# Designing a nanobody against an EKC/KEOPS complex subunit

Target, an EKC/KEOPS complex subunit from Mucoromycota: MDKTITLEIPLPNERLATIAARVIEVDKELKADQVKRTIAAEGNILKVRFDCYTTKMLRVSVNSFLEYLTMVTRTMEAFQ

Starting nanobody, numbered sequentially along the chain: EVQLVESGGGLVQAGGSLRLSCVASGIDIEDNLVAWYRQPPGNERDWVATITDTILAYADSVKGRFTVSRDNAKNTLYLQMNSLEPEDTATYYCWDNDNDIWGQGTLVTVSS

Predicted structure:
């Protein structure tokens, strides 16, 4: 897989970054044989890497991840 | 019909600034994920930046130099590009994931 991107997304605090990483890591909807994803929280920063075979897969994966992260962060904000 | 129209590209010297616009029709940018991508000459389209109501995300190569924003009343997405480098030379596009629609692109050329 030679199509690669890394994202570093600041979240409001370390707790929220850790929770987001755990919630998203459990999601098995990815096509694991076509997309490799790593996710970790470092402080308040959510670090994500995608490896894909094609640019289209990379684009879709990044966008789907950002949509899901938006839903997760909306939920966490609603329960503060 | 969904359309995305980019504008604001041009020739700029290194260290300069440009502001790109992406006007959407047929969708609301508030409810859809529309993102900035760029295609350097001879290369594939790379993700640049995305904004949602809770997330601001940037590619490492532009972080600290580019700012994405939107004006929901004008249904317009913006990309403020500062401290431009020759490596930023590319055609810049908006992409709507849900409909798999691209704009026509706007060319940015950064000269040394």
């Amino acid at each position: 897989m030679d199509k690669t991107i890394t994202l570093e997304i600041p979240l409001p605090n370390e707790r929220l970054a850790t929770i987001a990483a755990r919630v998203i890591e459990v999601d098995k909807e990815l096509k694991a044989d076509q997309v490799k994803r790593t996710i970790a929280a470092e402080g308040n920063i959510l670090k994500v890497r995608f490896d894909c075979y094609t640019t289209k897969m990379l684009r879709v994966s990044v966008n789907s991840f950002l949509e899901y992260l938006t839903m997760v962060t909306r939920t966490m904000e609603a329960f503060q | 019909e969904v359309q995305l129209v980019e504008s604001g590209g041009g020739l700029v010297q290194a260290g300069g600034s440009l502001r790109l616009s992406c006007v959407a029709s047929g969708i609301d940018i508030e409810d859809n994920l529309v993102a900035w991508y760029r295609q350097p000459p001879g290369n594939e389209r790379d993700w640049v930046a995305t904004i949602t109501d809770t997330i601001l995300a940037y590619a490492d190569s532009v972080k600290g130099r580019f700012t994405v924003s939107r004006d929901n009343a004008k249904n317009t997405l913006y990309l403020q590009m500062n401290s431009l480098e020759p490596e930023d030379t590319a055609t810049y596009y908006c992409w709507d994931n849900d409909n798999d629609i691209w704009g026509q692109g706007t060319l940015v050329t950064v000269s040394s």

All structures and binding outcomes here come from prediction rather than measurement.

## T54→V

Q: Binder T54, in CDR2, hydrogen-bonds to target T73 and packs against T73 and R74. How does valine, similar in shape, compare?

A: The variant is a poorer predicted binder. V54 lies against target T70, T73 and R74, but it has no hydroxyl, and losing the hydrogen bond probably outweighs the added packing.

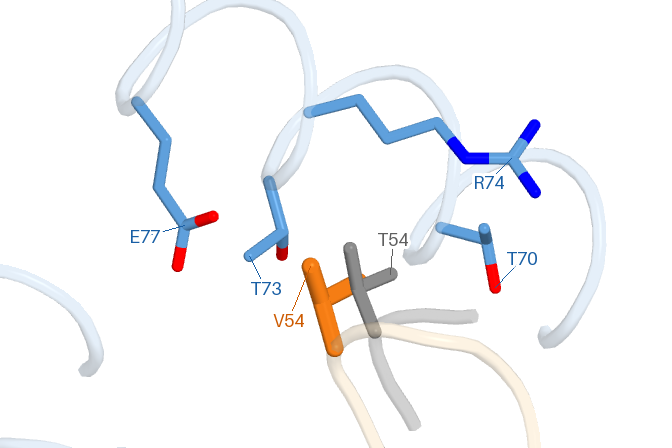
T54→V near target T70, T73, R74 and E77, with the old side chain gray, the new one orange and target residues blue. The close-ups each come from a single predicted structure, whose polar contacts are dashed; the discussion ignores those that don't recur across predictions.

## D53→Y

Q: Binder D53, in CDR2, rests against target R74 and forms a salt bridge with it. What happens with tyrosine?

A: Computed binding goes down sharply, and the binder has no reliable placement on the target. A bulky, neutral ring likely cannot replace the pairing of opposite charges.

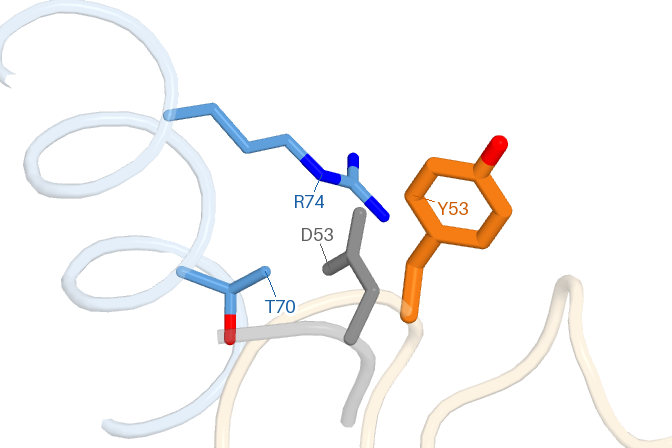
D53→Y laid onto the earlier design's pose, beside target T70 and R74.

## L33→Q

Q: Binder L33, in CDR1, packs against N63, L66 and E67 on a target helix. What does glutamine do here?

A: It comes out ahead in the prediction and is carried forward. Q33 still touches target L66 and E67 and adds hydrogen bonds to the backbone of N63 and E67. An amide seems to suit this partly polar patch better than a hydrocarbon.

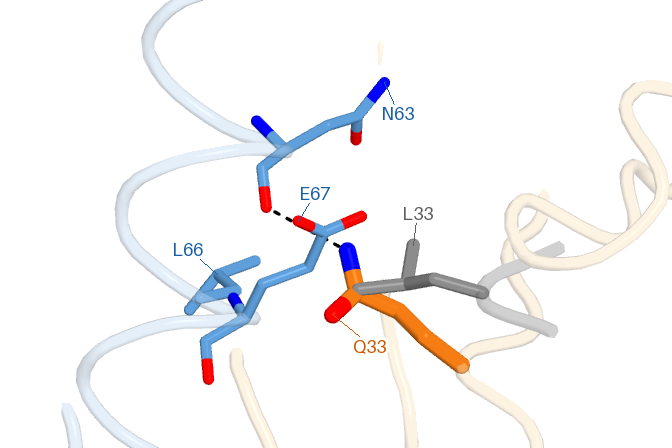
L33→Q beside target N63, L66 and E67.

## T52→S

Q: Binder T52, in CDR2, both hydrogen-bonds to and packs against target T70. What follows when serine removes its methyl group?

A: The mutation is predicted to be strongly deleterious. S52 keeps the hydrogen bond but loses the packing, and binder Q33 trades its backbone bonds for one to target T70. The hydroxyl alone appears too little to hold this region in place.

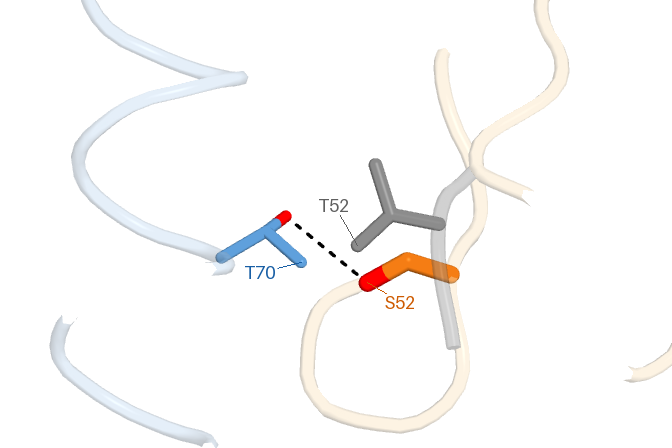
T52→S beside target T70.

## T52→Q

Q: How does the longer glutamine fare in place of binder T52 and its contacts with target T70?

A: The predicted effect is neutral, so threonine stays. Q52 turns to target E67, hydrogen-bonding and packing there, while binder D53 picks up contact with T70. Unlike serine, glutamine may have enough reach to make up for what it loses.

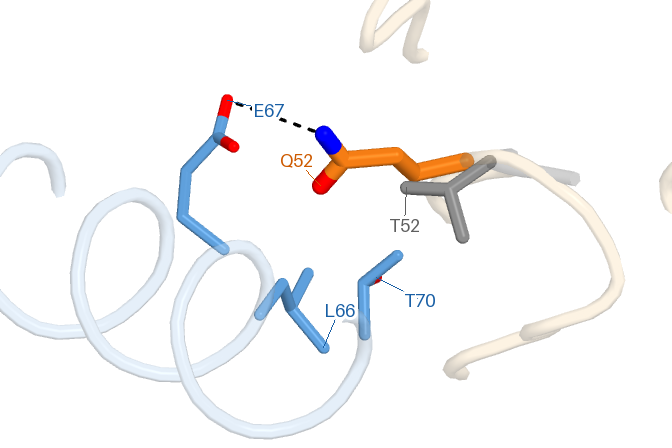
T52→Q near target L66, E67 and T70.

## N97→S

Q: In the best design so far, binder N97 in CDR3 hydrogen-bonds to target E67. What does the shorter serine change?

A: Computed binding goes up, and S97 joins Q33 in the design. Serine bonds to target N63 instead. Binder Q33 also gains a bond to N63, though it loses the one to E67's backbone. The small side chain plausibly lets polar groups gather around N63.

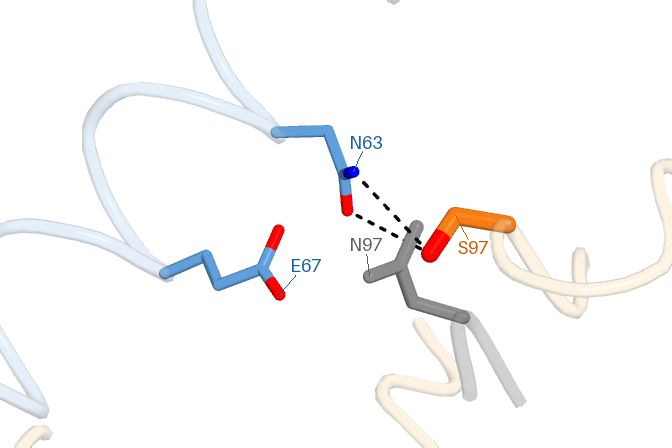
N97→S beside target N63 and E67.

## T54→R

Q: Binder T54 bonds to target T73 and touches R74. What if it becomes a long, positively charged arginine?

A: Computed binding is about the same, and T54 stays. R54 packs along the helix and forms a salt bridge with target E77, but it gives up the T73 bond and brings its charge close to R74. Gains and losses probably cancel.

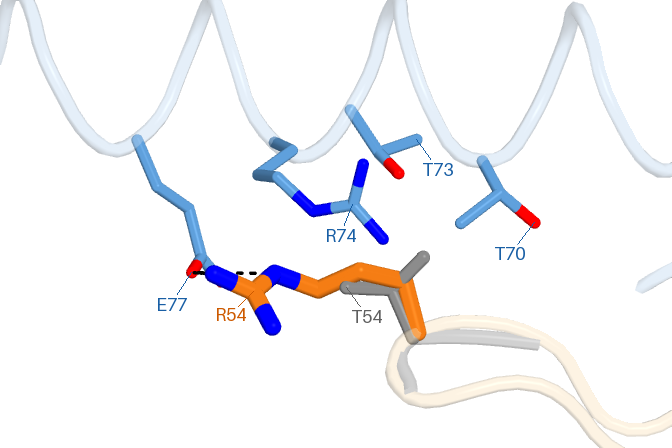
T54→R among target T70, T73, R74 and E77.

## D100→S

Q: Binder D100, in CDR3, now only grazes target R59. What is the effect of serine?

A: The predicted effect is negative. S100 makes no lasting contact with the target, and so small a change in contacts hardly explains the result. Aspartate formed salt bridges with target K56 and R59 in the starting design, so its charge may still help from a distance.

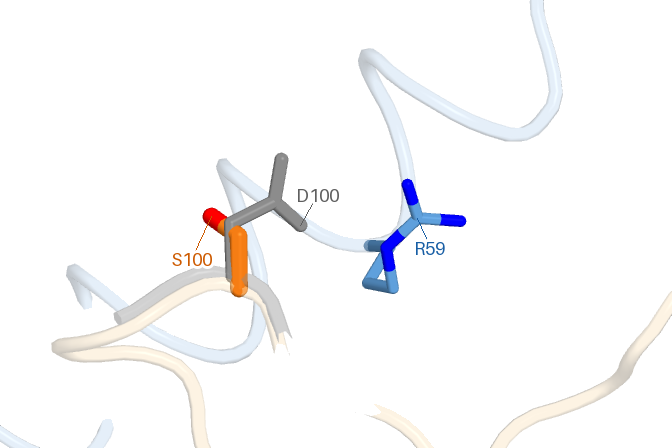
D100→S near target R59.

## Q33→Y

Q: Binder Q33 hydrogen-bonds to target N63, including its backbone, and packs against E67. How does tyrosine compare?

A: It comes out behind in the prediction. Y33 lies against target E67 and T70 but makes no bond to N63. As with the original leucine, packing seems to be worth less here than an amide's hydrogen bonds.

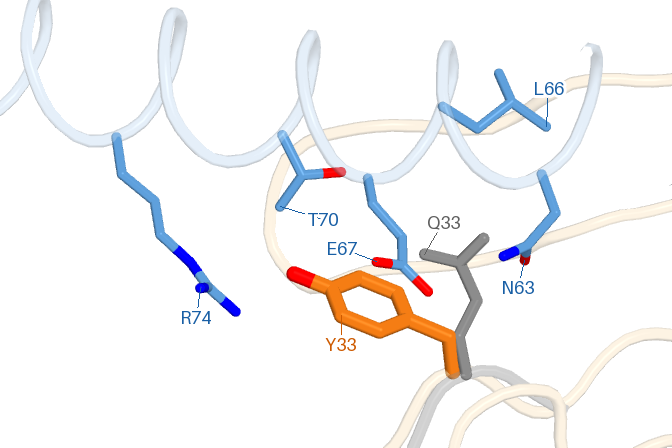
Q33→Y near target N63, L66, E67, T70 and R74.

## S97→T

Q: Binder S97 hydrogen-bonds to target N63. Threonine keeps the hydroxyl and adds a methyl group, so what results?

A: The variant is a poorer predicted binder. T97 keeps the bond and also packs against N63, while binder A57 loses touch with target L66. The local contacts do not explain the drop, though both threonine and asparagine may be too bulky for the best fit.

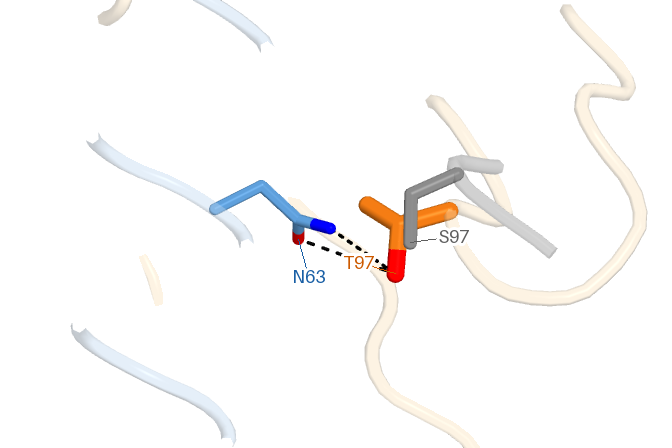
S97→T beside target N63.

## T54→K

Q: What does lysine do in place of binder T54, which bonds to target T73 and touches R74?

A: The mutation is predicted to be neutral and is not adopted. K54 runs along target T70, T73 and R74 to form a salt bridge with E77. That bridge likely offsets the lost hydrogen bond, a trade that valine could not make.

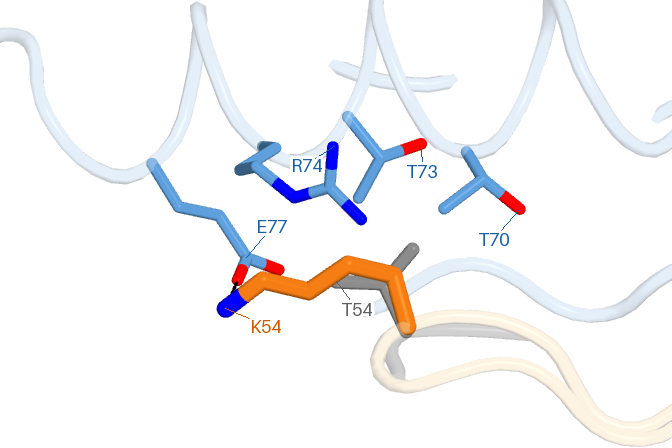
T54→K among target T70, T73, R74 and E77.

## I55→L

Q: Binder I55, in CDR2, packs against I9 on a target strand and L69 on the helix. How does its isomer leucine fare?

A: Leucine is predicted to be beneficial, and the best design so far now carries Q33, L55 and S97. L55 sits against target L69 and T70. New backbone-to-backbone hydrogen bonds join binder Y58 to target E8 and binder D60 to target T6. Leucine's different branching may let the binder settle against the strand's edge.

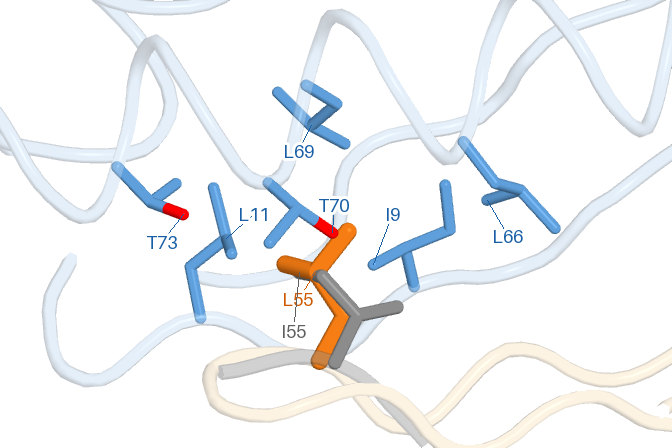
I55→L near target I9, L11, L66, L69, T70 and T73.

## L55→A

Q: Binder L55 packs against target L69 and T70. What happens when it is trimmed to alanine?

A: Computed binding falls steeply. A55 merely brushes target I9, binder T52 no longer packs on T70, and the backbone bonds to target T6 and E8 disappear. A sizeable hydrophobic side chain seems necessary to seat CDR2.

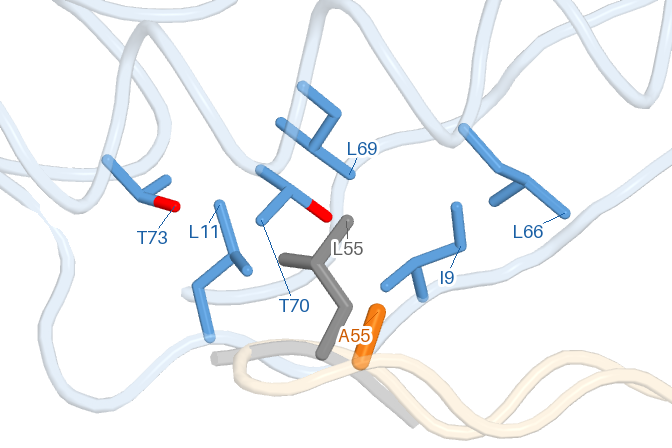
L55→A near target I9, L11, L66, L69, T70 and T73.

## T54→R alongside L55

Q: With L55 in place, binder T54 still bonds to target T73 and touches R74. What does arginine do in this setting?

A: This time the predicted effect is negative. R54 again pairs with target E77 and sits near the like charge of R74, but the backbone bonds to T6 and E8 are lost. The earlier design had no such bonds to lose, which may explain why the same mutation was neutral there.

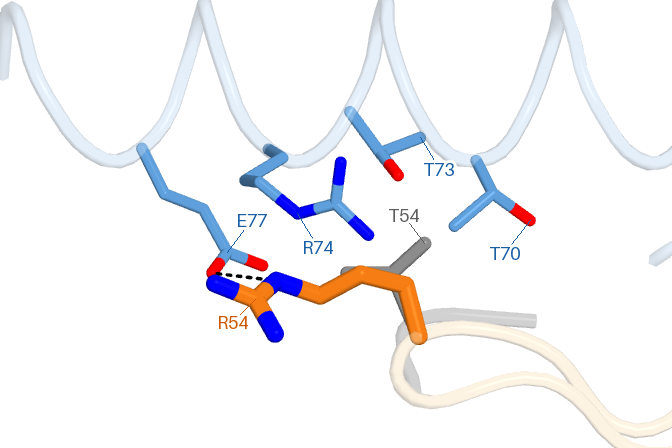
T54→R in the L55 design, among target T70, T73, R74 and E77.

## D53→W

Q: Binder D53 retains its packing and salt bridge with target R74. How does tryptophan compare?

A: It comes out far behind in the prediction. W53 packs against R74 without a salt bridge, and the backbone bonds to the target strand are lost. Together with tyrosine, this suggests that R74 favors an acidic partner over an aromatic one.

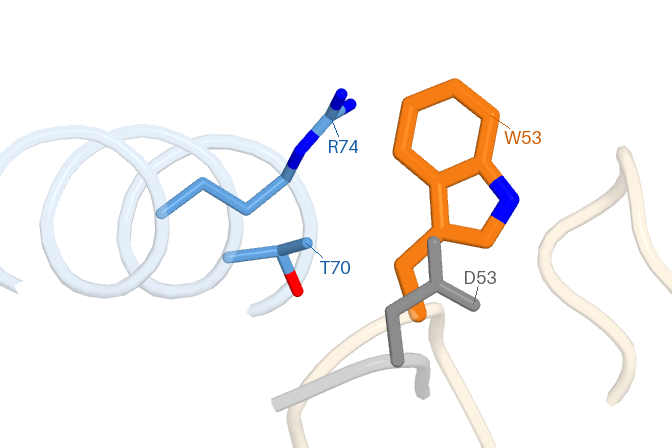
D53→W beside target T70 and R74.

## A57→D

Q: Binder A57, in CDR2, touches target I9 and L66. What does aspartate do there?

A: The variant is a much poorer predicted binder, with no dependable pose. Pressing a charge between hydrophobic residues would strip away its water without offering a partner, which is the likely cost.

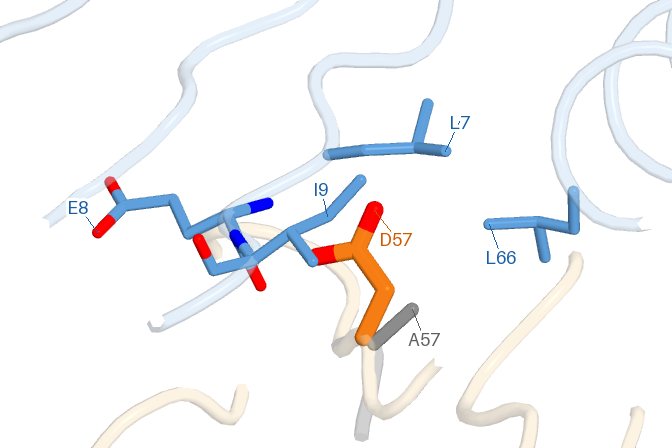
A57→D laid onto the earlier design's pose, near target L7, E8, I9 and L66.

## L56→F

Q: Binder L56, in CDR2, makes only glancing contact with target E8, I9 and P10. What does phenylalanine change?

A: Computed binding is essentially unchanged, and leucine is kept. F56 skims the same residues just as lightly, so this side chain probably contributes little to the interface.

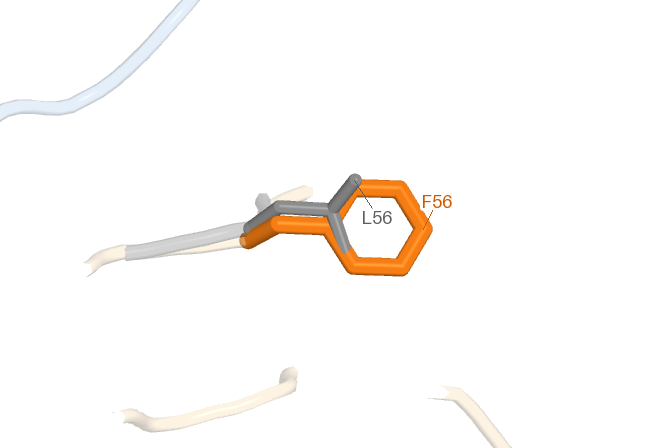
L56→F, with no target residue close enough to be drawn.

## D100→W

Q: Binder D100 lies just within reach of target R59. What happens with a large tryptophan?

A: The predicted effect is strongly negative, and no trustworthy pose emerges. Like serine, tryptophan removes a negative charge near target K56 and R59, and its bulk may add a clash.

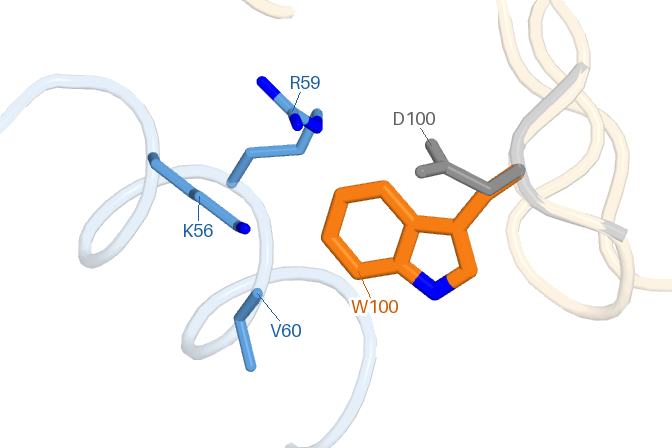
D100→W laid onto the earlier design's pose, near target K56, R59 and V60.

## What this target wants from a binder

The best design overall carries L33→Q + I55→L + N97→S. It is a far better predicted binder than the starting nanobody, and its interface is modelled with confidence.

Final sequence: EVQLVESGGGLVQAGGSLRLSCVASGIDIEDNQVAWYRQPPGNERDWVATITDTLLAYADSVKGRFTVSRDNAKNTLYLQMNSLEPEDTATYYCWDSDNDIWGQGTLVTVSS

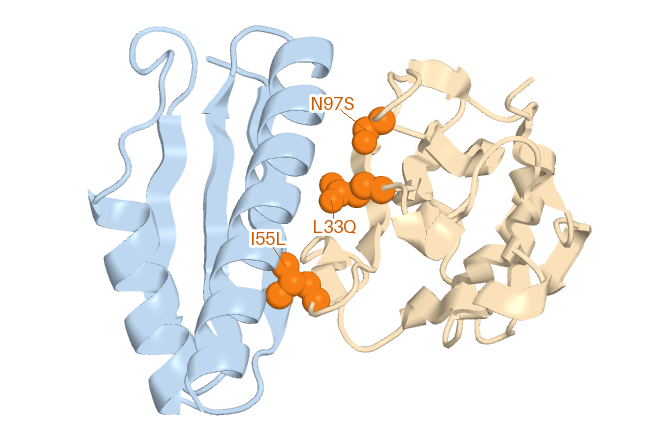
The whole final complex, with the target pale blue, the binder pale orange and the side chains that differ from the start as orange spheres.

Along the target helix, the predictions favor polar partners of the right size: binder Q33 and a small S97 for target N63, T52 for T70, an acidic D53 for R74, and T54 for T73. An acid is also favored at binder position 100, near target R59.

Where helix meets strand, they favor hydrophobic side chains, with binder L55 against target L69 and T70, and A57 against I9 and L66. This arrangement comes with backbone pairing from binder Y58 and D60 to target E8 and T6.

Other modelled contacts were never tested by mutation. Binder W47 covers target I5, L7, V62 and L66, binder Y37, W95 and W102 pack against target R59, and binder E44 and K63 form salt bridges with target K3 and E8, respectively.

The predictions disfavor aromatic rings at binder positions 33, 53 and 100, aspartate at 57, valine at 54, anything bulkier than serine among the residues tried at 97, and shrinking 52 or 55. Reaching for target E77 with a positive charge at 54 brings no predicted gain and can cost the backbone pairing.